The site posed a mixed chemical problem: a binder had to cover hydrophobic side chains from helices, strands and loops while accommodating the arginine and acidic residues among them. The target was a YCII-related domain-containing protein from Tumebacillus, possibly a single domain of it, and the binder was a nanobody (VHH). All structures and binding effects were computed, and none was measured.

Target sequence: MSQQSAYLYLLSPSRPDLAETSTPEEQSIIGEHFAYLQQLLAEDKLVLAGRTMDFDPIGLCIFYADSPEQAQEIANNDPAVVKGVMTVTVRPYGIALLKGRD

Starting nanobody: QVKLEESGGGLVQAGGSLRLSCAASGSTFGIYSMGWFRQAPGKEREFVADIRWRGGSTYYADSVKGRFTIYRDNYKNTVYLQMNSLKPEDTAVYYCNARSSHAWFNYWGQGTQVTVSS

In silico complex, binder last:
């Protein structure tokens, strides 16, 4: 059984209108970001990832890490964060309910 | 990447009707919604209508509610905008828009001109 704790990984665009006016370079970096999350999922660390679908989106991921320091490192290594397309905050998170998935 | 192609624009007299189509191709997995925005000369692009891919919920700007209907083909990645009771104020370039849960950017078509003469 895993002894890891869950963390909230909250992403915001570094500039307004990113969703509407993104450049080809920003879009490429967002593609790297998605691949990074797919890797976390493959490593069984990612519980869910998504974003709000209104016109002022924020991204949200729930993931497991061994420590608050590791959680922050995982978030800071996101290509979107490294390359400045998005900013991130990380908070400890208690999973109270989770729908089963097949 | 998602590619969007609009069609169906044109010139129509006030009170008339047009149907716009937008076909999505490419990596369409993860599409959350498709819809329409419009832009008249010298004005900002404004929302017109949207349809959610799952569940089919529709949303409309107040200025078109009751006159325009958005719907999709269940077997294709295509949305339609049926525009009835057209007014000169509806004259604009209409842009297809797609939003995906897999991308933080919206996809846009090239636009199709709708001109409503009085």
């Amino acid at each position: 059984m895993s002894q890891q704790s869950a963390y909230l990984y909250l992403l915001s665009p570094s500039r307004p209108d990113l969703a509407e006016t993104s450049t080809p370079e920003e879009q490429s970096i967002i593609g790297e970001h998605f691949a990074y999350l797919q890797q976390l999922l493959a490593e069984d660390k990612l519980v869910l990832a998504g974003r709000t679908m209104d016109f002022d989106p924020i991204g949200l991921c729930i993931f497991y890490a061994d420590s608050p320091e590791q959680a922050q490192e995982i978030a800071n290594n996101d290509p979107a964060v490294v390359k400045g397309v998005m900013t991130v905050t990380v908070r400890p998170y208690g999973i109270a309910l989770l729908k089963g998935r097949d | 990447q998602v590619k969007l192609e609009e069609s169906g624009g044109g010139l129509v007299q006030a009170g008339g009707s047009l149907r716009l189509s937008c076909a999505a191709s490419g990596s369409t997995f993860g599409i959350y919604s498709m819809g329409w925005f419009r832009q008249a000369p010298g004005k900002e692009r404004e929302f017109v209508a949207d349809i959610r891919w799952r569940g089919g919920s529709t949303y409309y700007a107040d200025s078109v509610k009751g006159r325009f209907t958005i719907y999709r083909d269940n077997y294709k990645n295509t949305v339609y905008l049926q525009m009835n009771s057209l007014k000169p104020e509806d004259t604009a370039v209409y842009y297809c828009n797609a939003r995906s849960s897999h991308a933080w950017f919206n996809y846009w078509g090239q636009g199709t001109q709708v001109t409503v003469s009085s």

Numbering ran sequentially along each chain, without an antibody scheme. In the starting model, the nanobody engaged the target through Tyr32 in CDR1 and the CDR3 stretch from Arg99 to Asn106. Each candidate was made from, and compared with, the best design so far.

The first candidate carried W104F in CDR3. The binder's Trp104 lay in a largely hydrophobic pocket formed by target Leu11, Pro13, Ile30, Arg51, Pro57, Ile58, Gly59 and Met86. The predicted effect on affinity was beneficial, and the edit was kept. Phe104 exchanged Leu11 for Leu18 among these neighbours, and binder Asn106 gained a hydrogen bond to target Arg51. The smaller ring may have fitted more comfortably.

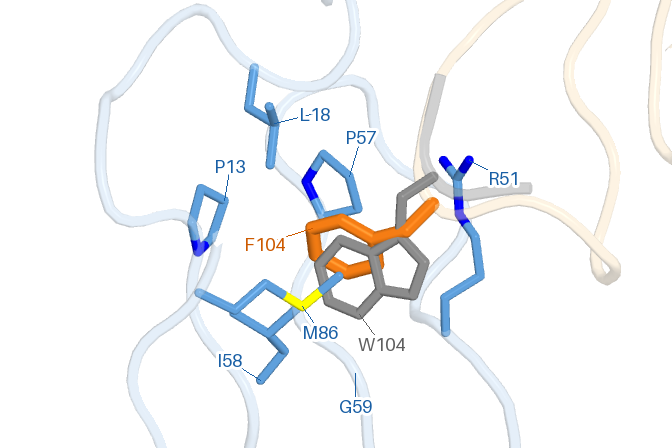
W104F, with the old side chain in gray, the new one in orange, and target residues including Pro13, Leu18, Arg51 and Met86 in blue. The close-ups each come from a single predicted structure, whose polar contacts are dashed; a bond that most other predictions lack is treated as absent in the text.

N106W replaced a CDR3 asparagine that hydrogen-bonded to target Arg51 and, backbone to backbone, to Ala19. The variant was predicted to gain substantial affinity and became the best design so far. Trp106 preserved the backbone bond and rested against target Ala19, Glu20 and Phe55. The backbones of binder Ser100 and Phe104 now bonded to Arg51; Phe104 also traded Gly59 for Ala19, which binder Phe105 released. The broad indole probably buried more surface and steadied the loop.

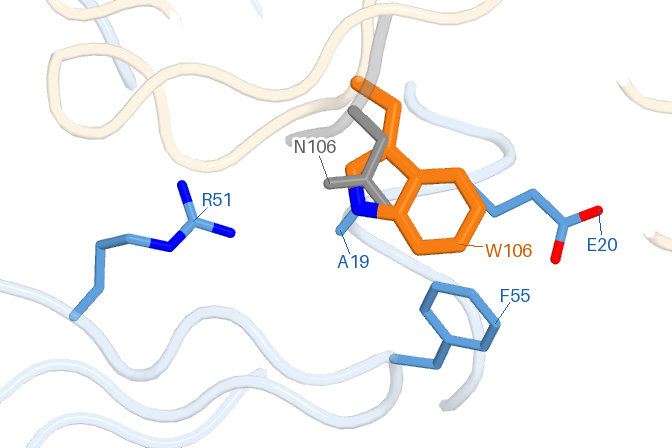
N106W beside target Ala19, Glu20, Arg51 and Phe55.

Y32F removed the hydroxyl from the CDR1 tyrosine that touched target Met53. The computed consequence was weaker binding, and the edit was dropped. Phe32 still met Met53, although binder His102 lost contact with target Phe34. The contacts did not explain what the hydroxyl contributed.

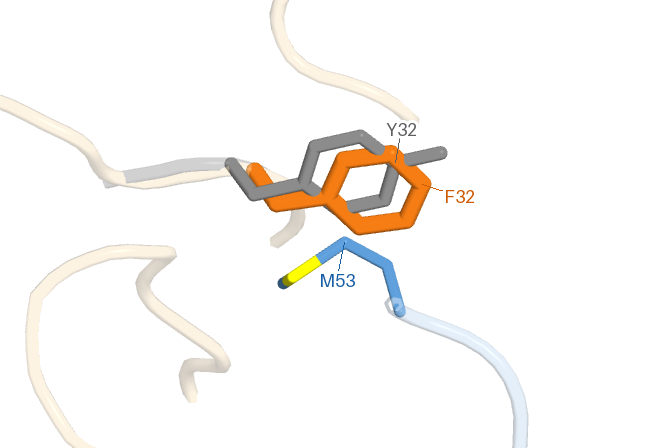
Y32F beside target Met53.

H102I+W106R altered CDR3 where His102 touched target Phe34 and Trp106 covered target Ala19, Glu20 and Phe55. The expected effect on affinity was strongly detrimental, and neither edit was kept. Ile102 reached target Ala49 as well as Phe34, but Arg106 only grazed Ala19 and Glu20, without the backbone bond. Among other changes, binder Phe104 lost target Ala19 and Ile30. Removal of the indole was a plausible cause, though the pairing left the blame unassigned.

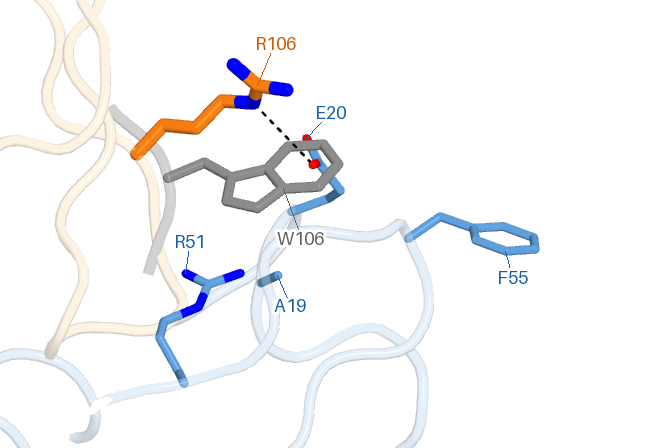
W106R near target Ala19, Glu20, Arg51 and Phe55.

F104W+W106F swapped the CDR3 rings occupying the pocket and the target's Ala19, Glu20 and Phe55 patch, respectively. This variant was predicted to lose considerable affinity and was set aside. Phe106 retained the partners of Trp106, but Trp104 lacked the contact with target Pro13 and the backbone bond to Arg51, and binder His102 left Phe34. The two surfaces may have preferred different ring sizes.

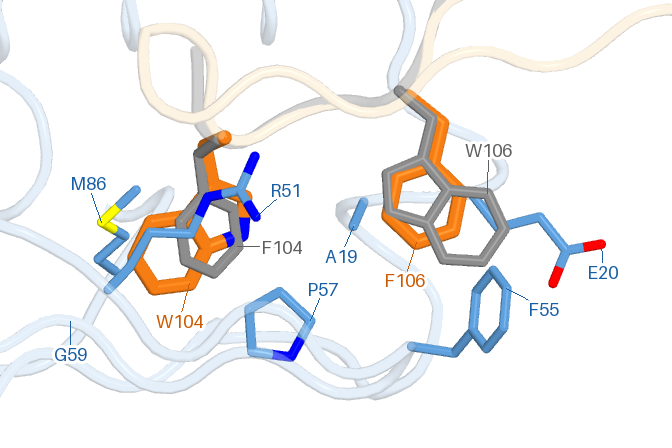
F104W+W106F among target residues including Ala19, Arg51, Phe55 and Met86.

R99V replaced the CDR3 arginine that hydrogen-bonded to the backbone of target Met53 and leaned on Phe55. Modelled binding worsened sharply, so Arg99 stayed. The nanobody could not be placed reliably on the target. A short, nonpolar valine presumably could supply neither arginine's reach nor its hydrogen bond.

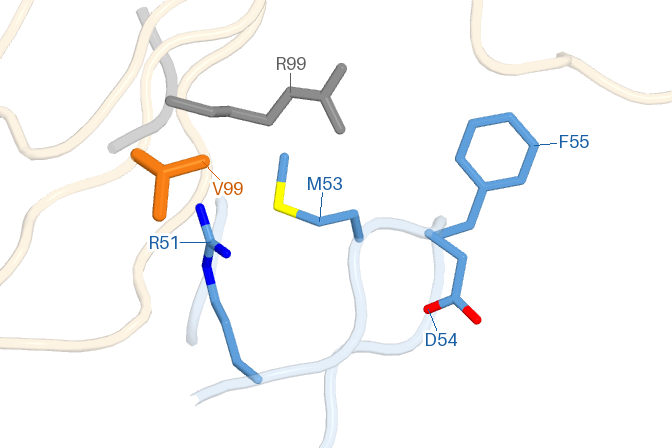
R99V with target Arg51, Met53, Asp54 and Phe55.

F105I+W106I introduced branched aliphatic side chains into CDR3, where Phe105 touched target Gln27 and Ile30, and Trp106 touched Ala19, Glu20 and Phe55. The computed effect on affinity was severely detrimental, and the pair was discarded. No dependable binding geometry emerged. Isoleucines may have been poor substitutes for flat rings, although the edits were not separated.

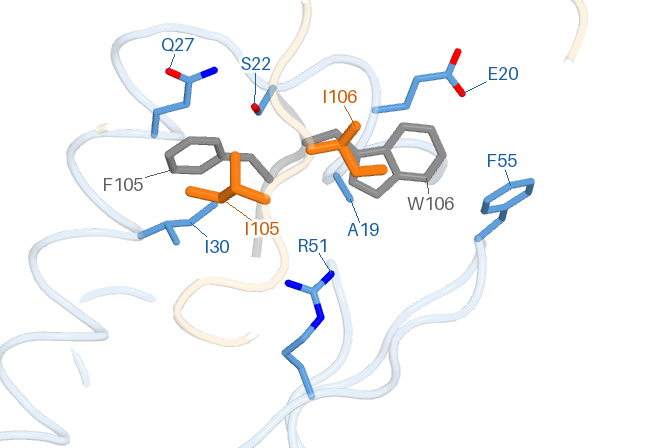
F105I+W106I, laid onto the earlier design's pose, with target residues including Ala19, Gln27, Ile30 and Phe55.

F104W alone returned tryptophan to the pocket, where binder Phe104 touched target Pro13, Leu18, Ala19, Ile30, Arg51, Pro57, Ile58 and Met86. The variant was expected to lose affinity and was not retained. Trp104 picked up Gly59 but gave up Leu18, Ala19 and the backbone bond to Arg51, suggesting that the larger ring seated less well.

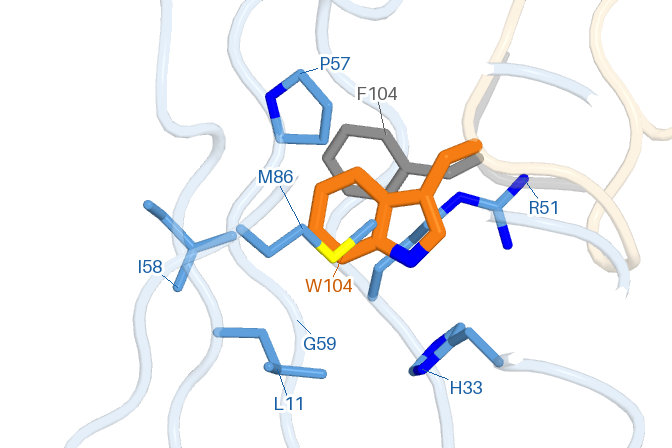
F104W among target residues including Leu11, His33, Arg51 and Met86.

R99G+F104W removed the CDR3 side chain that engaged target Met53 and Phe55 while enlarging the ring in the pocket. The predicted consequence was much weaker binding, and both edits were dropped. The nanobody shifted, leaving Gly99 only brushing target Arg51. Binder Tyr32 moved from Met53 to target Phe34 and Arg51, and binder Ser100 lost its backbone bond to Arg51. This was consistent with Arg99 helping to position the loop, though either edit could have contributed.

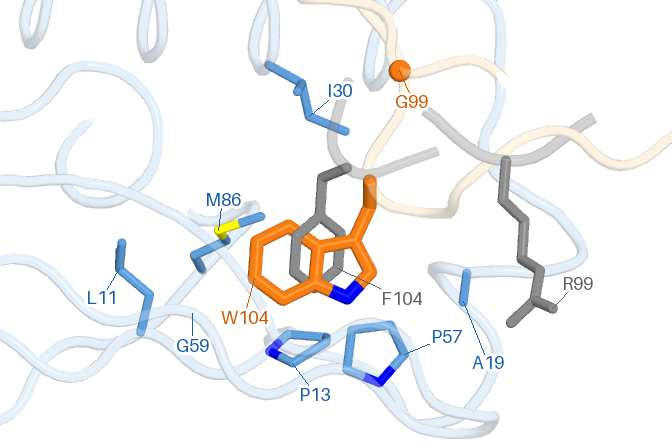
R99G+F104W with target residues including Pro13, Ala19, Pro57 and Met86.

Y32R+F105E put charges in place of CDR1 Tyr32, which touched target Met53, and CDR3 Phe105, which touched target Gln27 and Ile30. The modelled effect on affinity was highly detrimental, and the candidate was rejected. Its orientation was too uncertain to assign contacts. Stripping water from charged groups beside methionine and isoleucine was probably costly.

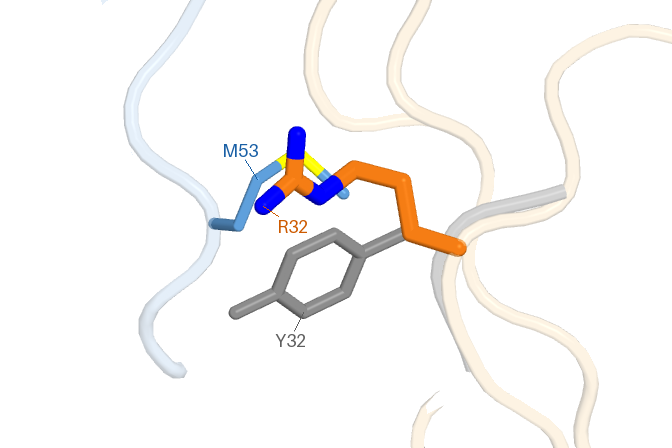
Y32R, superimposed on the earlier design's pose, beside target Met53.

F104L substituted leucine for the CDR3 ring that spanned the pocket from target Pro13 to Met86. The variant was predicted to lose a great deal of affinity, so Phe104 remained. Leu104 touched only Arg51 and Met86, while binder Phe105 picked up target Ala19. Hydrophobicity alone seemed insufficient without the size and shape to fill the pocket.

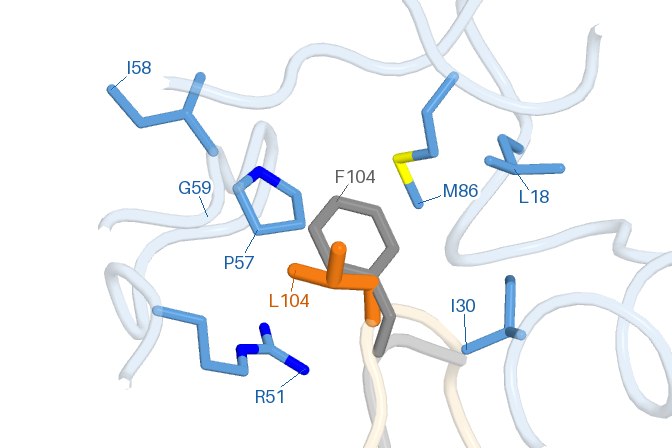
F104L among target residues including Leu18, Ile30, Arg51 and Met86.

Y32D+F105I changed the CDR1 ring on target Met53 and the CDR3 ring on target Gln27 and Ile30. Computed binding deteriorated greatly, and neither edit was carried forward. No trustworthy model of the complex resulted. A carboxylate beside methionine, reduced coverage of the target helix, or both may have been responsible.

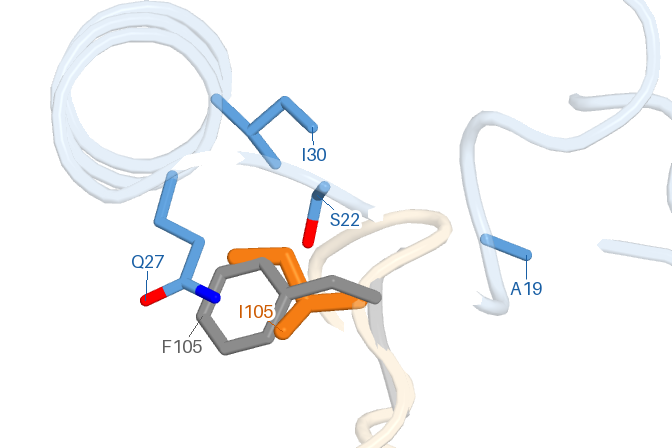
F105I near target Ala19, Ser22, Gln27 and Ile30.

R99Q placed a neutral amide at the CDR3 position that bonded to the backbone of target Met53 and touched Phe55. The predicted effect on affinity was strongly detrimental, and arginine was retained. Gln99 made only marginal contact with target Arg51 and Met53. Binder Phe104 lost Ala19 and its backbone bond to Arg51, and binder Trp106 lost Phe55. Polarity apparently could not replace arginine's length and flat guanidinium group, which may also have supported the rest of the loop.

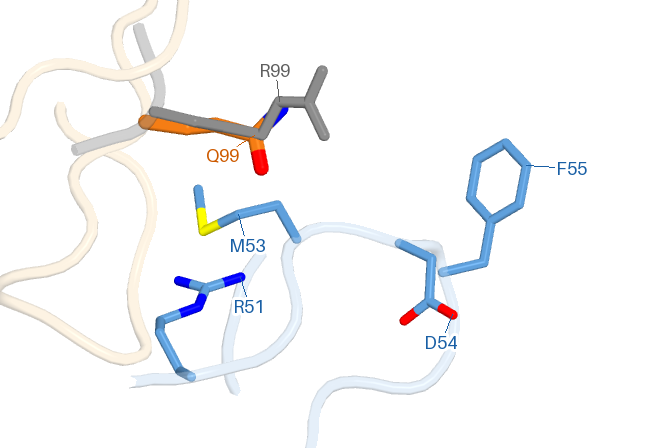
R99Q beside target Arg51, Met53, Asp54 and Phe55.

W106D exchanged the CDR3 indole on target Ala19, Glu20 and Phe55 for a small acid. The variant was expected to lose affinity and was set aside. Asp106 held the backbone bond and still touched Ala19 and Glu20, but missed Phe55, and the backbone bonds from binder Ser100 and Phe104 to target Arg51 disappeared. Reduced burial, perhaps with repulsion from Glu20, was the likely reason.

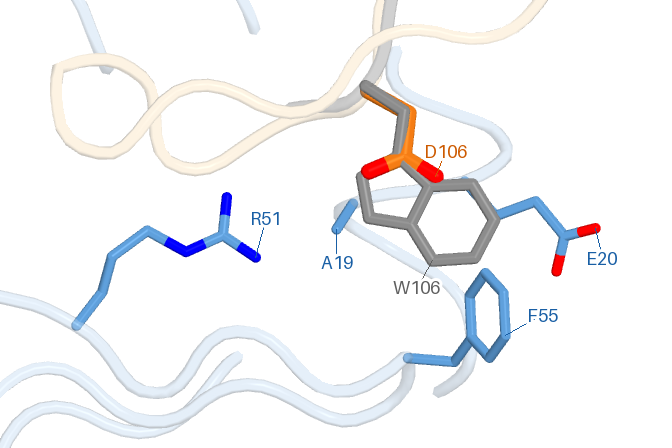
W106D with target Ala19, Glu20, Arg51 and Phe55.

S101P+F105Y modified CDR3 at Ser101, which scarcely reached target Arg51 and Met53, and Phe105, which lay against target Gln27 and Ile30. The predicted consequence was improved binding, and both edits entered the best design so far. Pro101 settled against Met53, while Tyr105 kept the same helix contacts. Proline may have added nonpolar contact and stiffened the loop, and tyrosine may have suited a partly polar surface, but neither was tested alone.

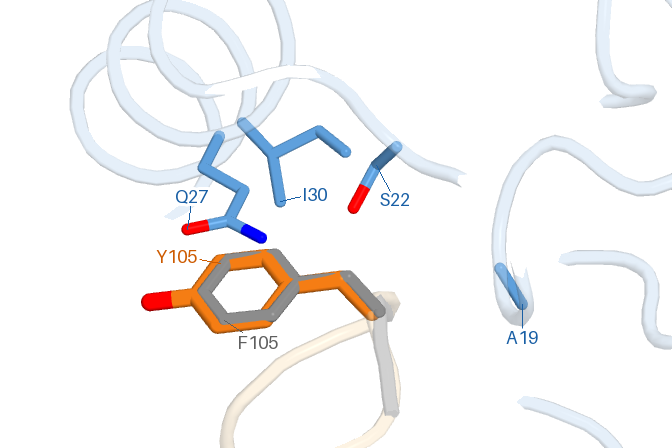
F105Y beside target Ala19, Ser22, Gln27 and Ile30.

F104W was then applied to this background, in which binder Phe104 still filled the pocket and bonded through its backbone to target Arg51. The computed effect on affinity was detrimental, and phenylalanine stayed. Trp104 preserved all of those contacts and added target Gly59, so lost contacts could not explain the result. Crowding by the larger ring remained a possibility.

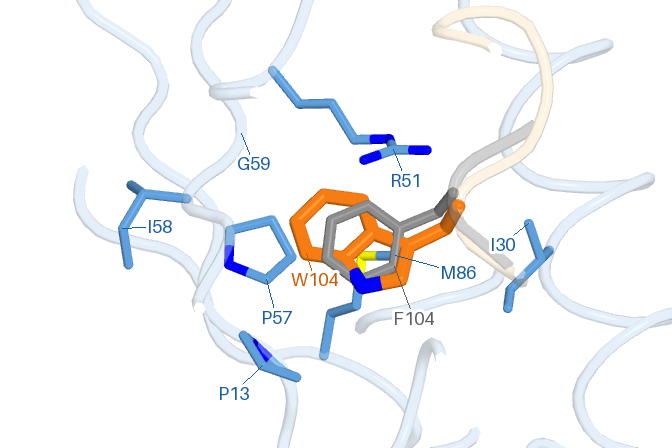
F104W among target residues including Pro13, Ile30, Gly59 and Met86.

R99I put a branched hydrophobic residue in place of the CDR3 arginine on target Met53 and Phe55. The variant was predicted to lose substantial affinity and was discarded. As with valine, its placement was unresolved, and the loss of arginine's reach and hydrogen bond was the probable cause.

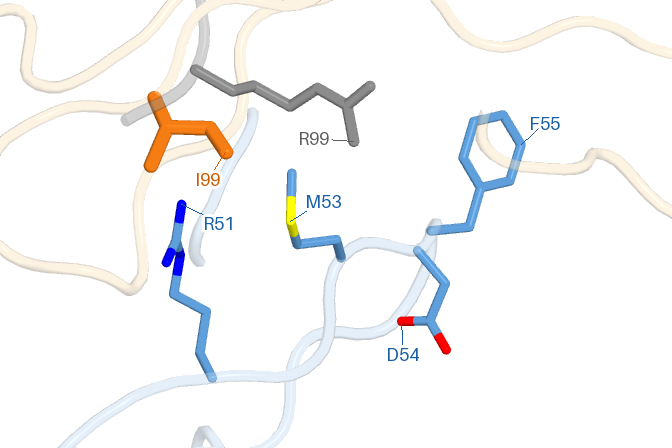
R99I near target Arg51, Met53, Asp54 and Phe55.

The best design overall carried S101P+W104F+F105Y+N106W and was predicted to bind far better than the starting nanobody, through a confidently modelled interface.

Final nanobody: QVKLEESGGGLVQAGGSLRLSCAASGSTFGIYSMGWFRQAPGKEREFVADIRWRGGSTYYADSVKGRFTIYRDNYKNTVYLQMNSLKPEDTAVYYCNARSPHAFYWYWGQGTQVTVSS

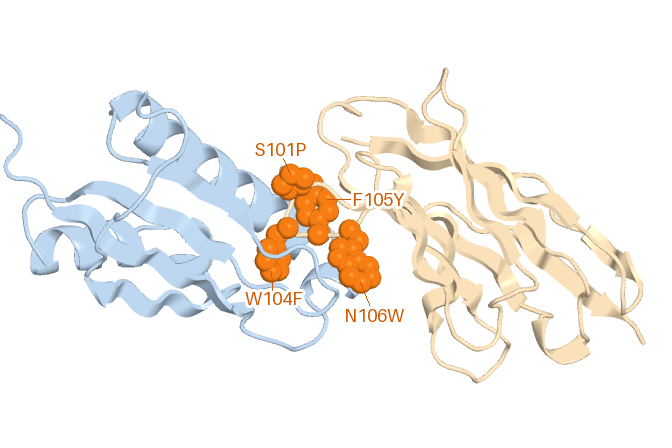
The whole final complex, with the target in pale blue, the binder in pale orange, and side chains that differ from the start as orange spheres.

The predictions favored an interface carried by CDR3, with side chains matched to each surface by shape. Binder position 99 called for arginine, reaching the target's Met53 backbone and Phe55. Position 104 was best served by phenylalanine in the hydrophobic pocket, and position 106 by tryptophan across target Ala19, Glu20 and Phe55. Tyrosine was preferred at position 32, and Pro101 with Tyr105 was favored as a pair. Backbone hydrogen bonds tied CDR3 to target Arg51 and Ala19. The binder's framework also took part, although it was never varied: Phe37 and Phe47 touched target Phe55, while Arg45 formed a salt bridge with target Glu20 and Trp108 bonded to that residue's backbone.

The predictions disfavored shorter side chains at 99, tryptophan or leucine at 104, and small polar or charged residues at 106. Paired edits that replaced aromatic rings at 32, 105 or 106 with charged or branched aliphatic side chains all fared far worse.